User: The target is a cold-shock protein from Alphaproteobacteria: MALGTVKWFSTTKGYGFIRPDEGARDIFVHITALRRSGLAGLVEGERVEFELTQDSEGKASATSLRLLASAPQDKGAPDPSGD

The starting binder is a nanobody: QVQLQESGGGLVAAGGSLRLSCAASGNLSGVLFTGWYRQAPGKERELVASIAFNGDIYYADSVKGRFTISRDNAKNTVYLAMASLKPEDTAVYYCAAVIDTSYDSGSDDVEVTEYWGQGTQVTVSS

Here is the predicted structure of the unmutated complex.
């Protein structure tokens, strides 16, 4: 299980890349991984949890994708702007 | 450097079949996937089918159940078998391969190169 940020994804092209929080390289994601994860697309900058899967030749791709909530960082507690 | 050559297009009556071939040559290290795209006059290019390096296959909803993509690794060739063709399948069909070309750079950024064939016309008459 890994965390990363969507670098870009194109449904028209059928692929994209995730920038992992740890590791040396951007991770390939094929449109089938989105479909299997119930996602219609990915947007640049979204935070995702994913599984890194490698084939027998060592090529890697992201699977089991889950969008992390951008938890509403609170837009501040109801702040009266004391700052 | 990669070269792609499509073949198998032509004129066919509605309900007919064609098989497109995409023969690849050159340095195929780093191939992430190969796909078939099509573009009808006045329309945007669309992905029709693709096969990723791990064997995962995608079909557009408009062709699912009628088209079959397959790969022959010994010949470095990807095929698109098209059956039950309809006039709306009329388009230029392009083969494309997406290759990770940044493997030796040591960079964290991936660099991909998209290689495209010249296209082959498929025309389905009603």
């Amino acid at each position: 299980m890994a965390l990363g940020t969507v670098k870009w994804f194109s449904t028209t092209k059928g692929y994209g890349f995730i920038r992992p929080d740890e590791g040396a390289r951007d991770i390939f994601v094929h449109i089938t991984a989105l479909r299997r994860s119930g996602l219609a697309g990915l947007v640049e900058g979204e935070r995702v949890e994913f599984e890194l899967t490698q084939d027998s030749e060592g090529k890697a791709s992201a699977t089991s994708l889950r969008l992390l909530a951008s938890a509403p960082q609170d837009k501040g507690a109801p702040d009266p702007s004391g700052d | 450097q990669v070269q792609l050559q499509e073949s198998g297009g032509g004129l066919v009556a509605a309900g007919g079949s064609l098989r497109l071939s995409c023969a690849a040559s050159g340095n195929l290290s780093g191939v992430l996937f190969t796909g078939w795209y099509r573009q009808a006059p006045g329309k945007e290019r669309e992905l029709v089918a693709s096969i990723a390096f791990n064997g995962d296959i995608y079909y557009a909803d408009s062709v699912k159940g009628r088209f079959t993509i397959s790969r022959d690794n010994a010949k470095n060739t990807v095929y698109l078998a098209m059956a039950s063709l309809k006039p709306e399948d009329t388009a230029v069909y392009y083969c494309a391969a997406v290759i990770d070309t940044s493997y030796d750079s040591g960079s964290d950024d991936v660099e991909v190169t998209e290689y495209w064939g010249q296209g082959t016309q498929v025309t389905v008459s009603s």

How does it sit?

Advisor: Structures and effects on binding are all computed from a model of the complex, not measured. Numbering runs sequentially along each chain, without an antibody scheme.

The binder covers the target's aromatic strand residues Tyr15, Phe17, Phe28 and His30, using Leu32 and Phe33 in CDR1, Ala52 and Phe53 in CDR2, and Val98, Val110 and Val112 in CDR3. Its Asp56 and Tyr58 meet the target's helix, while its Asp109 and Glu114 form salt bridges with target Lys7 and Lys13, respectively.

User: Gain, loss or no change from the binder substitutions Phe53Gly and Ser102Arg?

Advisor: Essentially no predicted change. Glycine gives up CDR2 packing against target Phe28, Asp55 and Lys59 through Ser61. Arg102 packs on target Arg25 despite their like charges and hydrogen-bonds to the Asp26 backbone. New contacts elsewhere may offset the missing ring.

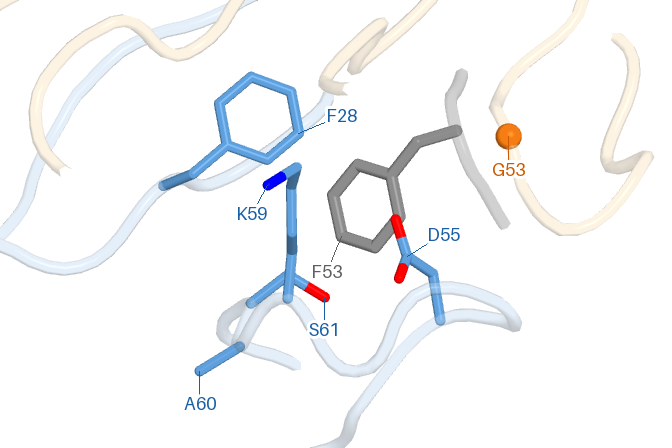
Phe53Gly near target Phe28, Asp55 and Lys59, with the old side chain in gray, the new in orange and target residues in blue. Only one of the repeated predictions is pictured each time, with dashes for its possible hydrogen bonds; the text follows the consensus of the predictions, so the two can differ.

User: With Tyr58Thr, would the binder hold the target more firmly?

Advisor: No, less firmly, the model predicts. The CDR2 tyrosine lies against Ile31 and Arg35 of the target's helix. The mutant has no reliable pose to inspect, but threonine is plausibly too short to cover that surface.

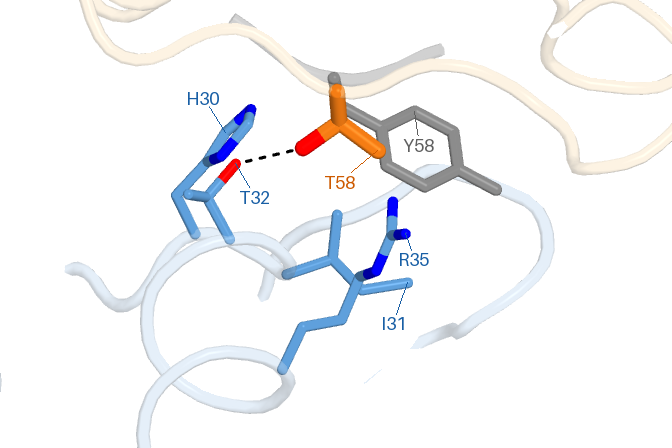
Tyr58Thr beside target Ile31, Thr32 and Arg35.

User: Is Asp108Ser expected to increase affinity?

Advisor: No real change is expected. This CDR3 position loses its packing on target Ala24 but keeps a backbone-to-backbone hydrogen bond with Asp26, which needs no particular side chain.

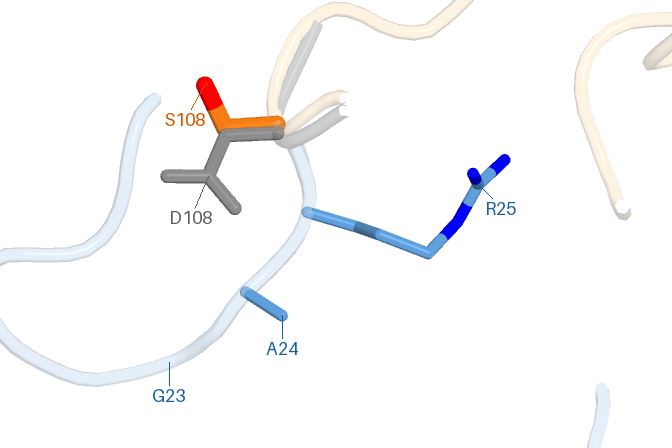
Asp108Ser near target Ala24 and Arg25.

User: Could Tyr58Phe together with Asp108Ser cost the binder some grip?

Advisor: No, the predicted grip tightens, and this mutant becomes the parent. Phe58 still packs on target Ile31 and Arg35, while Ser108 only grazes Ala24 through Asp26. Since Asp108Ser alone is neutral, phenylalanine probably supplies the gain, perhaps by covering the helix without a hydroxyl to desolvate.

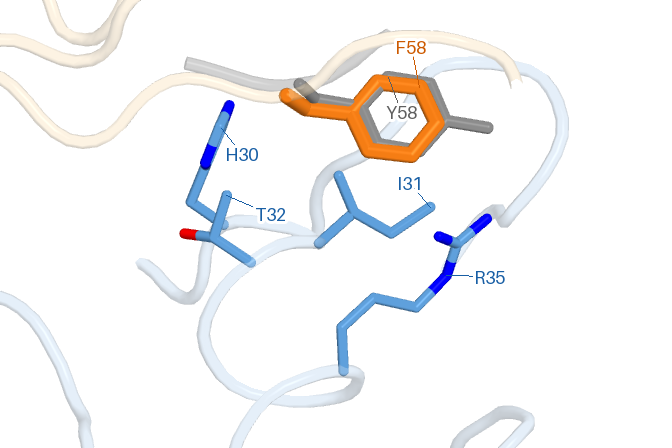
Tyr58Phe beside target Ile31, Thr32 and Arg35.

User: Explain what Gly30Lys and Phe33Trp do to binding.

Advisor: They severely impair predicted binding. In the parent's CDR1, Gly30 brushes target Lys59 and Phe33 nestles against Tyr15, Phe28 and His30. The mutant cannot be placed with confidence. Tryptophan may crowd those rings, or lysine may repel Lys59; the effects cannot be separated.

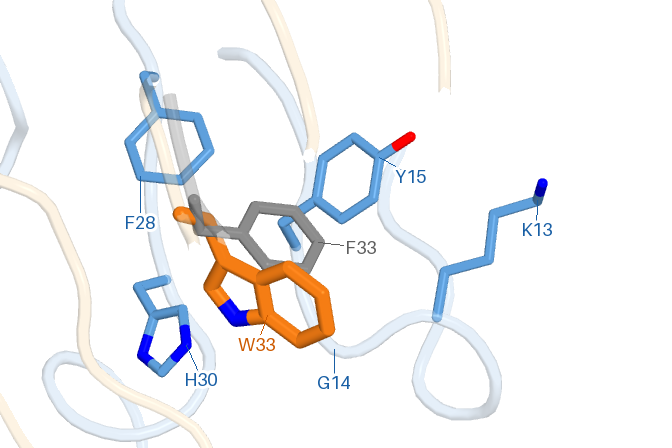
Phe33Trp among target Tyr15, Phe28 and His30.

User: Gain, loss or no change from Ala52Ser with Val110Leu?

Advisor: A predicted loss. Ser52 still meets target His30, and Leu110 still meets Phe17 and Asp26. However, binder Val31 loses a backbone hydrogen bond to target Lys59, and binder Asp109 loses its salt bridge with Arg19. Added polarity or bulk may shift the loops.

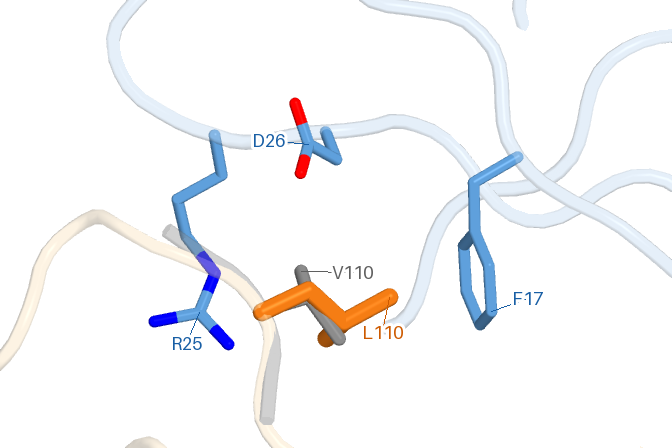
Val110Leu beside target Phe17, Arg25 and Asp26.

User: Would Ser50Asn and Ala52Gly give a firmer hold?

Advisor: No, a weaker one is predicted. Both CDR2 positions face target His30. Asn50 keeps the hydrogen bond and adds packing, but Gly52 nearly loses touch with the ring. Alanine's methyl may be a useful fit there, though asparagine could also be responsible.

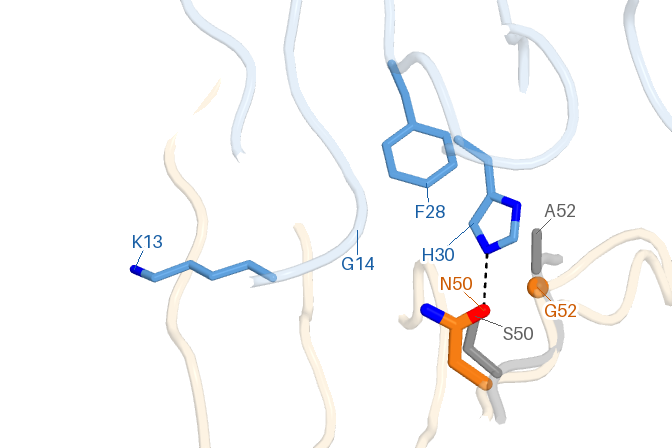
Ser50Asn and Ala52Gly near target Phe28 and His30.

User: Is Phe33Leu expected to raise affinity?

Advisor: Yes, a large increase is expected, and this mutant is the new parent. Leucine touches the same target residues as phenylalanine: Tyr15, Phe28 and His30. The contacts alone therefore do not explain the gain. A smaller, more flexible hydrophobic side chain may settle better among those rings.

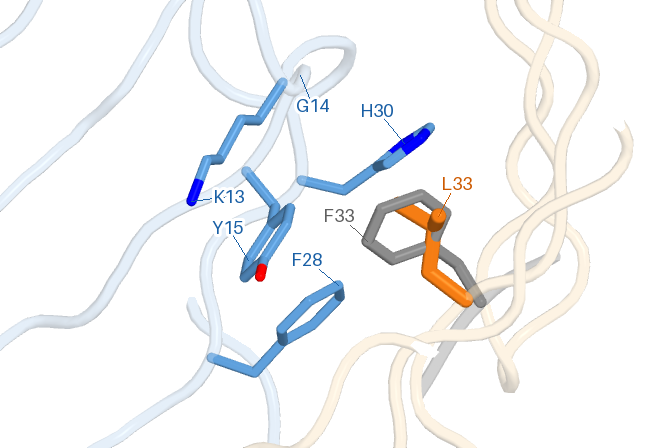
Phe33Leu among target Tyr15, Phe28 and His30.

User: Could Leu32Asp, Phe58Leu, Asp109Thr and Val112Ile weaken the grip?

Advisor: Yes, the modelled grip loosens sharply. Asp32 gains a salt bridge with target Lys59 but leaves Phe17 and puts a charge against Phe28. Thr109 gives up salt bridges with Lys7 and Arg19, while Leu58 and Ile112 keep their partners, Ile31 and Phe17. The binder's framework Tyr37 also loses target Lys13. Charge on the aromatic face is one plausible cause among several.

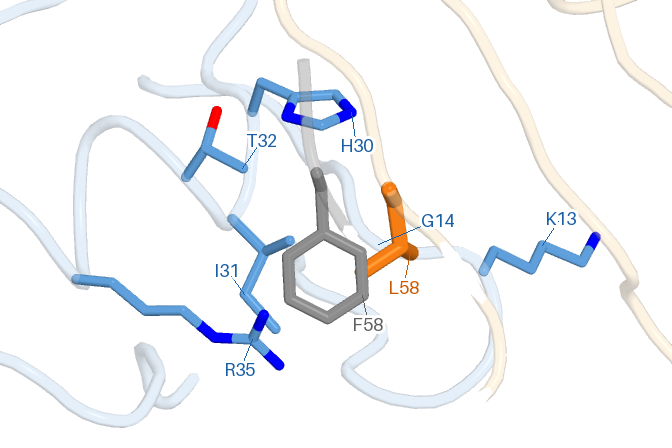
Phe58Leu near target His30, Ile31 and Arg35.

User: What does Phe58Met alone do to binding?

Advisor: It impairs predicted binding. Methionine keeps target Ile31 and reaches Gly14, but binder Tyr37 loses Lys13 and binder Leu33 loses His30. A flat ring here may seat the whole binder better than a flexible chain does.

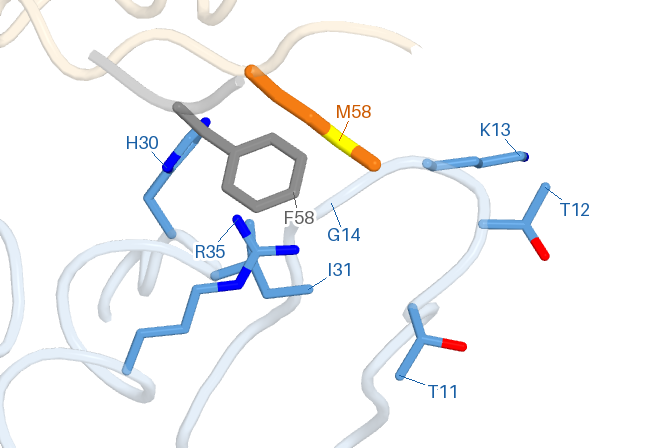
Phe58Met near target Lys13, Gly14 and Ile31.

User: Gain, loss or no change from Ser108Tyr with Val110Ile?

Advisor: Little or no predicted change. Ile110 preserves the packing on target Phe17, Arg25 and Asp26, while Tyr108 only skims the surface. Both lose backbone hydrogen bonds to Asp26, so those bonds seem dispensable here.

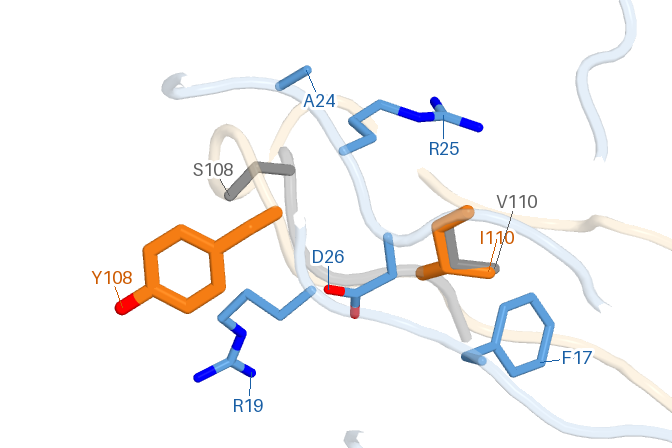
Val110Ile and Ser108Tyr near target Phe17, Arg25 and Asp26.

User: Would the binder hold on more firmly with Phe53Tyr, Phe58Leu, Val98Tyr and Val110Ala?

Advisor: No, far less firmly in the model. Tyr53 trades packing on target Ala60 and Ser61 for a hydrogen bond to the Ala60 backbone. Leu58 keeps Ile31, and Ala110 loses Arg25. Tyr98 extends from target Tyr15 to Lys13, while binder Tyr37 loses that lysine. Tyr37 does so whenever leucine or methionine replaces Phe58, though no single substitution can be blamed here.

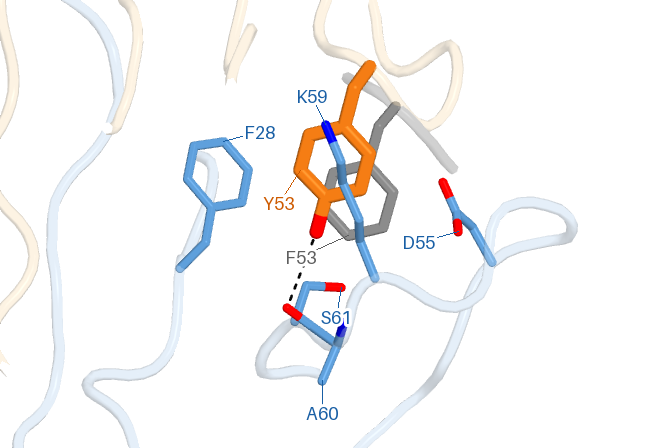
Phe53Tyr beside target Phe28, Lys59 and Ala60.

User: Are Phe53Trp, Tyr59His, Ser108Thr and Glu114Tyr expected to increase affinity?

Advisor: No, a large decrease is expected. Trp53 loses target Phe28, and Tyr114 keeps the hydrogen bond to Tyr15 but forfeits the Lys13 salt bridge. Binder Tyr37 also lets go of Lys13. Thr108 loses its backbone bond to Asp26, and position 59 has no lasting contact either way. The losses at Phe28 and Lys13 seem the likeliest causes.

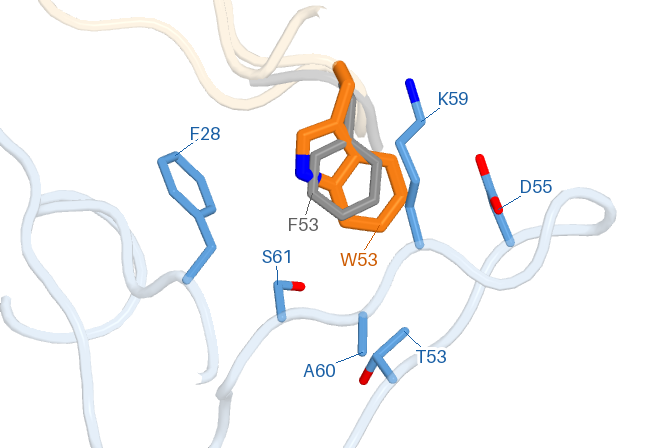
Phe53Trp beside target Phe28, Asp55 and Lys59.

User: Could Ser102Asn and Asp109Thr cost some grip?

Advisor: No, the predicted grip stays about the same. These CDR3 substitutions remove hydrogen bonds to target Arg25 and salt bridges with Lys7 and Arg19. Threonine also ends a like-charge encounter with target Asp26, and binder Tyr103 gains contacts with Glu57 and Lys59, which may compensate. Exposed salt bridges often contribute little because water competes for them.

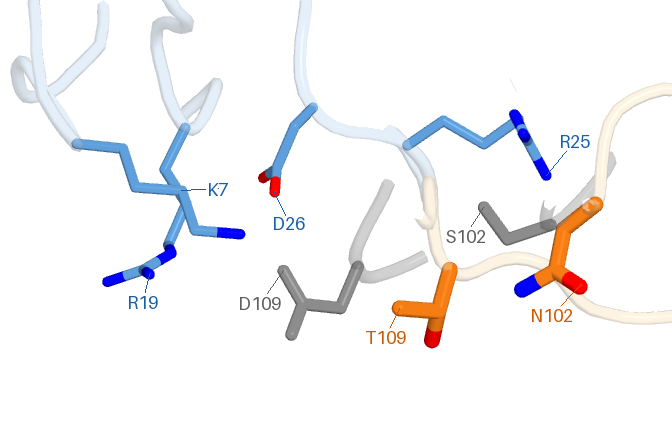
Asp109Thr and Ser102Asn near target Lys7, Arg19, Arg25 and Asp26.

User: Explain what Ser102Asn does by itself.

Advisor: It leaves predicted binding about unchanged. Serine's hydrogen bonds to target Arg25 give way to a glancing contact, while binder Tyr103 picks up Lys59 and binder Ser108 picks up Ala24. Read with the previous mutant, this suggests Asp109Thr is also roughly neutral.

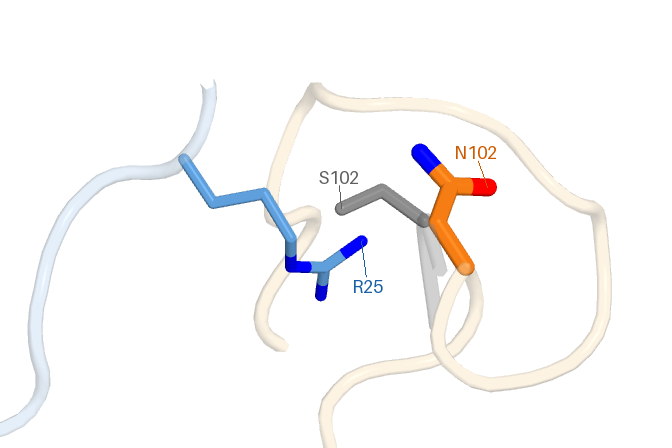
Ser102Asn beside target Arg25.

User: Gain, loss or no change from Val31Leu, Asn54Thr, Tyr103Ile and Asp109Thr?

Advisor: A predicted gain, and all four pass into the parent. Leu31 makes a backbone hydrogen bond to target Lys59, which Val31 only brushes. Thr54 stays in light contact with Ser61, and Ile103 grazes Glu57 through Lys59 as well as Arg25. Thr109 again sheds both the salt bridges and the repulsion from Asp26. These modest shifts do not reveal which substitution helps.

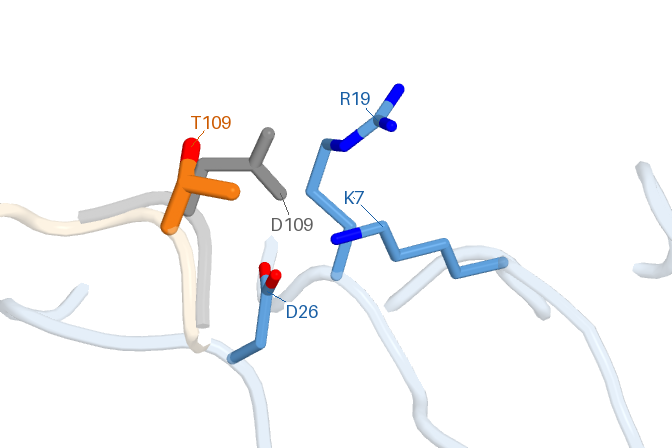
Asp109Thr near target Lys7, Arg19 and Asp26.

User: Would Leu32Tyr with Ser102Met make the hold firmer?

Advisor: Yes, firmer by prediction, so this mutant becomes the parent. Tyr32 keeps leucine's target partners, Phe17, Phe28 and Lys59, while Met102 gives up the bonds to Arg25 and has no stable contact. Binder Ile103 and Val110 gain backbone hydrogen bonds to Arg25 and Lys7, respectively, although Leu31 loses its bond to Lys59. A ring may suit the phenylalanines better, but methionine could also help by reshaping CDR3.

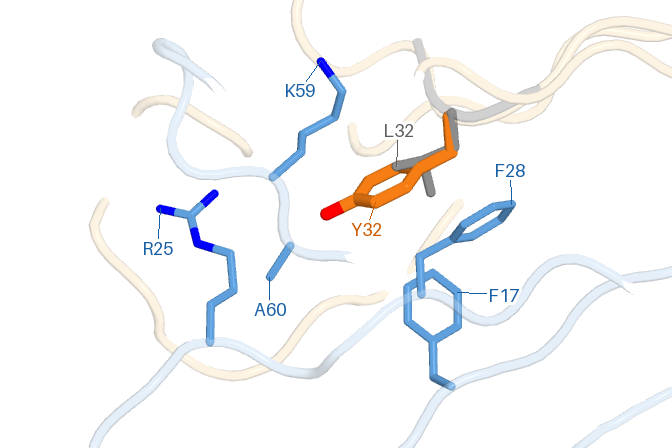
Leu32Tyr beside target Phe17, Phe28 and Lys59.

User: Is an increase in affinity expected from Tyr32Leu, Leu33Ala, Ile103Tyr and Ser108Tyr?

Advisor: No, a decrease is expected. Leu32 loses target Lys59, and Ala33 no longer packs on Tyr15 and Phe28. Tyr103 exchanges a hydrogen bond with Arg25 for one with the Glu57 backbone, and Tyr108 loses its bond to Asp26. Thinner coverage of the aromatic face is a likely cause, though it is not isolated.

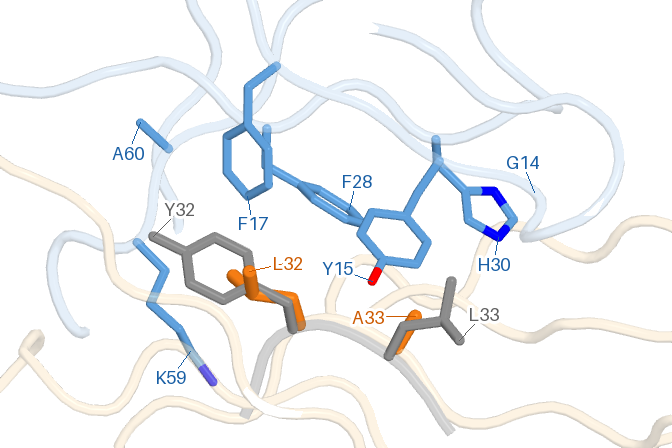
Tyr32Leu and Leu33Ala near target Tyr15, Phe17, Phe28 and Lys59.

User: Which design comes out best overall?

Advisor: The parent that gains Leu32Tyr and Ser102Met: QVQLQESGGGLVAAGGSLRLSCAASGNLSGLYLTGWYRQAPGKERELVASIAFTGDIFYADSVKGRFTISRDNAKNTVYLAMASLKPEDTAVYYCAAVIDTMIDSGSSTVEVTEYWGQGTQVTVSS

It also carries Val31Leu, Phe33Leu, Asn54Thr, Tyr58Phe, Tyr103Ile, Asp108Ser and Asp109Thr. Its modelled interface is confident, and its predicted binding is far better than the starting design's.

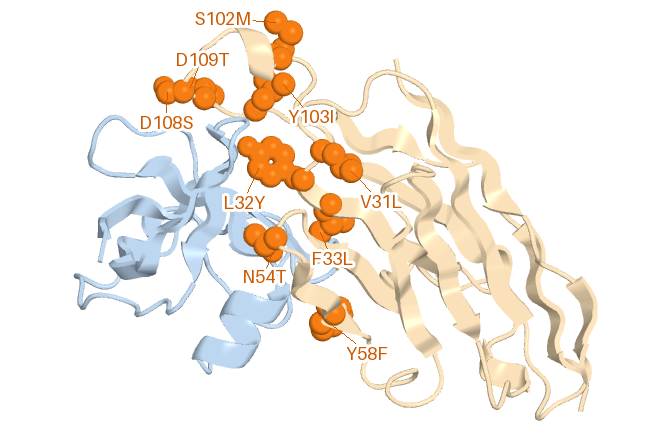
The final complex, with the target in pale blue, the binder in pale orange and side chains that differ from the start as orange spheres.

User: What does this target want from a binder?

Advisor: The predictions favor well-fitted hydrophobic coverage of target Tyr15, Phe17, Phe28 and His30. The clearest preferences in the binder are leucine at 33 and phenylalanine at 58, the latter against Ile31 of the target's helix. Less certainly, they favor tyrosine at 32, alanine at 52 and compact hydrophobic side chains at 98, 110 and 112.

At the rim, the best design holds target Lys13 with Tyr37 and Glu114, His30 with Ser50, and Arg36 with Asp56. Binder positions 102, 108 and 109 are tolerant, and their original polar contacts appear expendable.

The predictions argue against threonine or methionine at 58 and against changes that pull Tyr37 away from target Lys13. On evidence from combined substitutions only, they also discourage charge at 32, tryptophan or alanine at 33, and rings larger than phenylalanine at 53.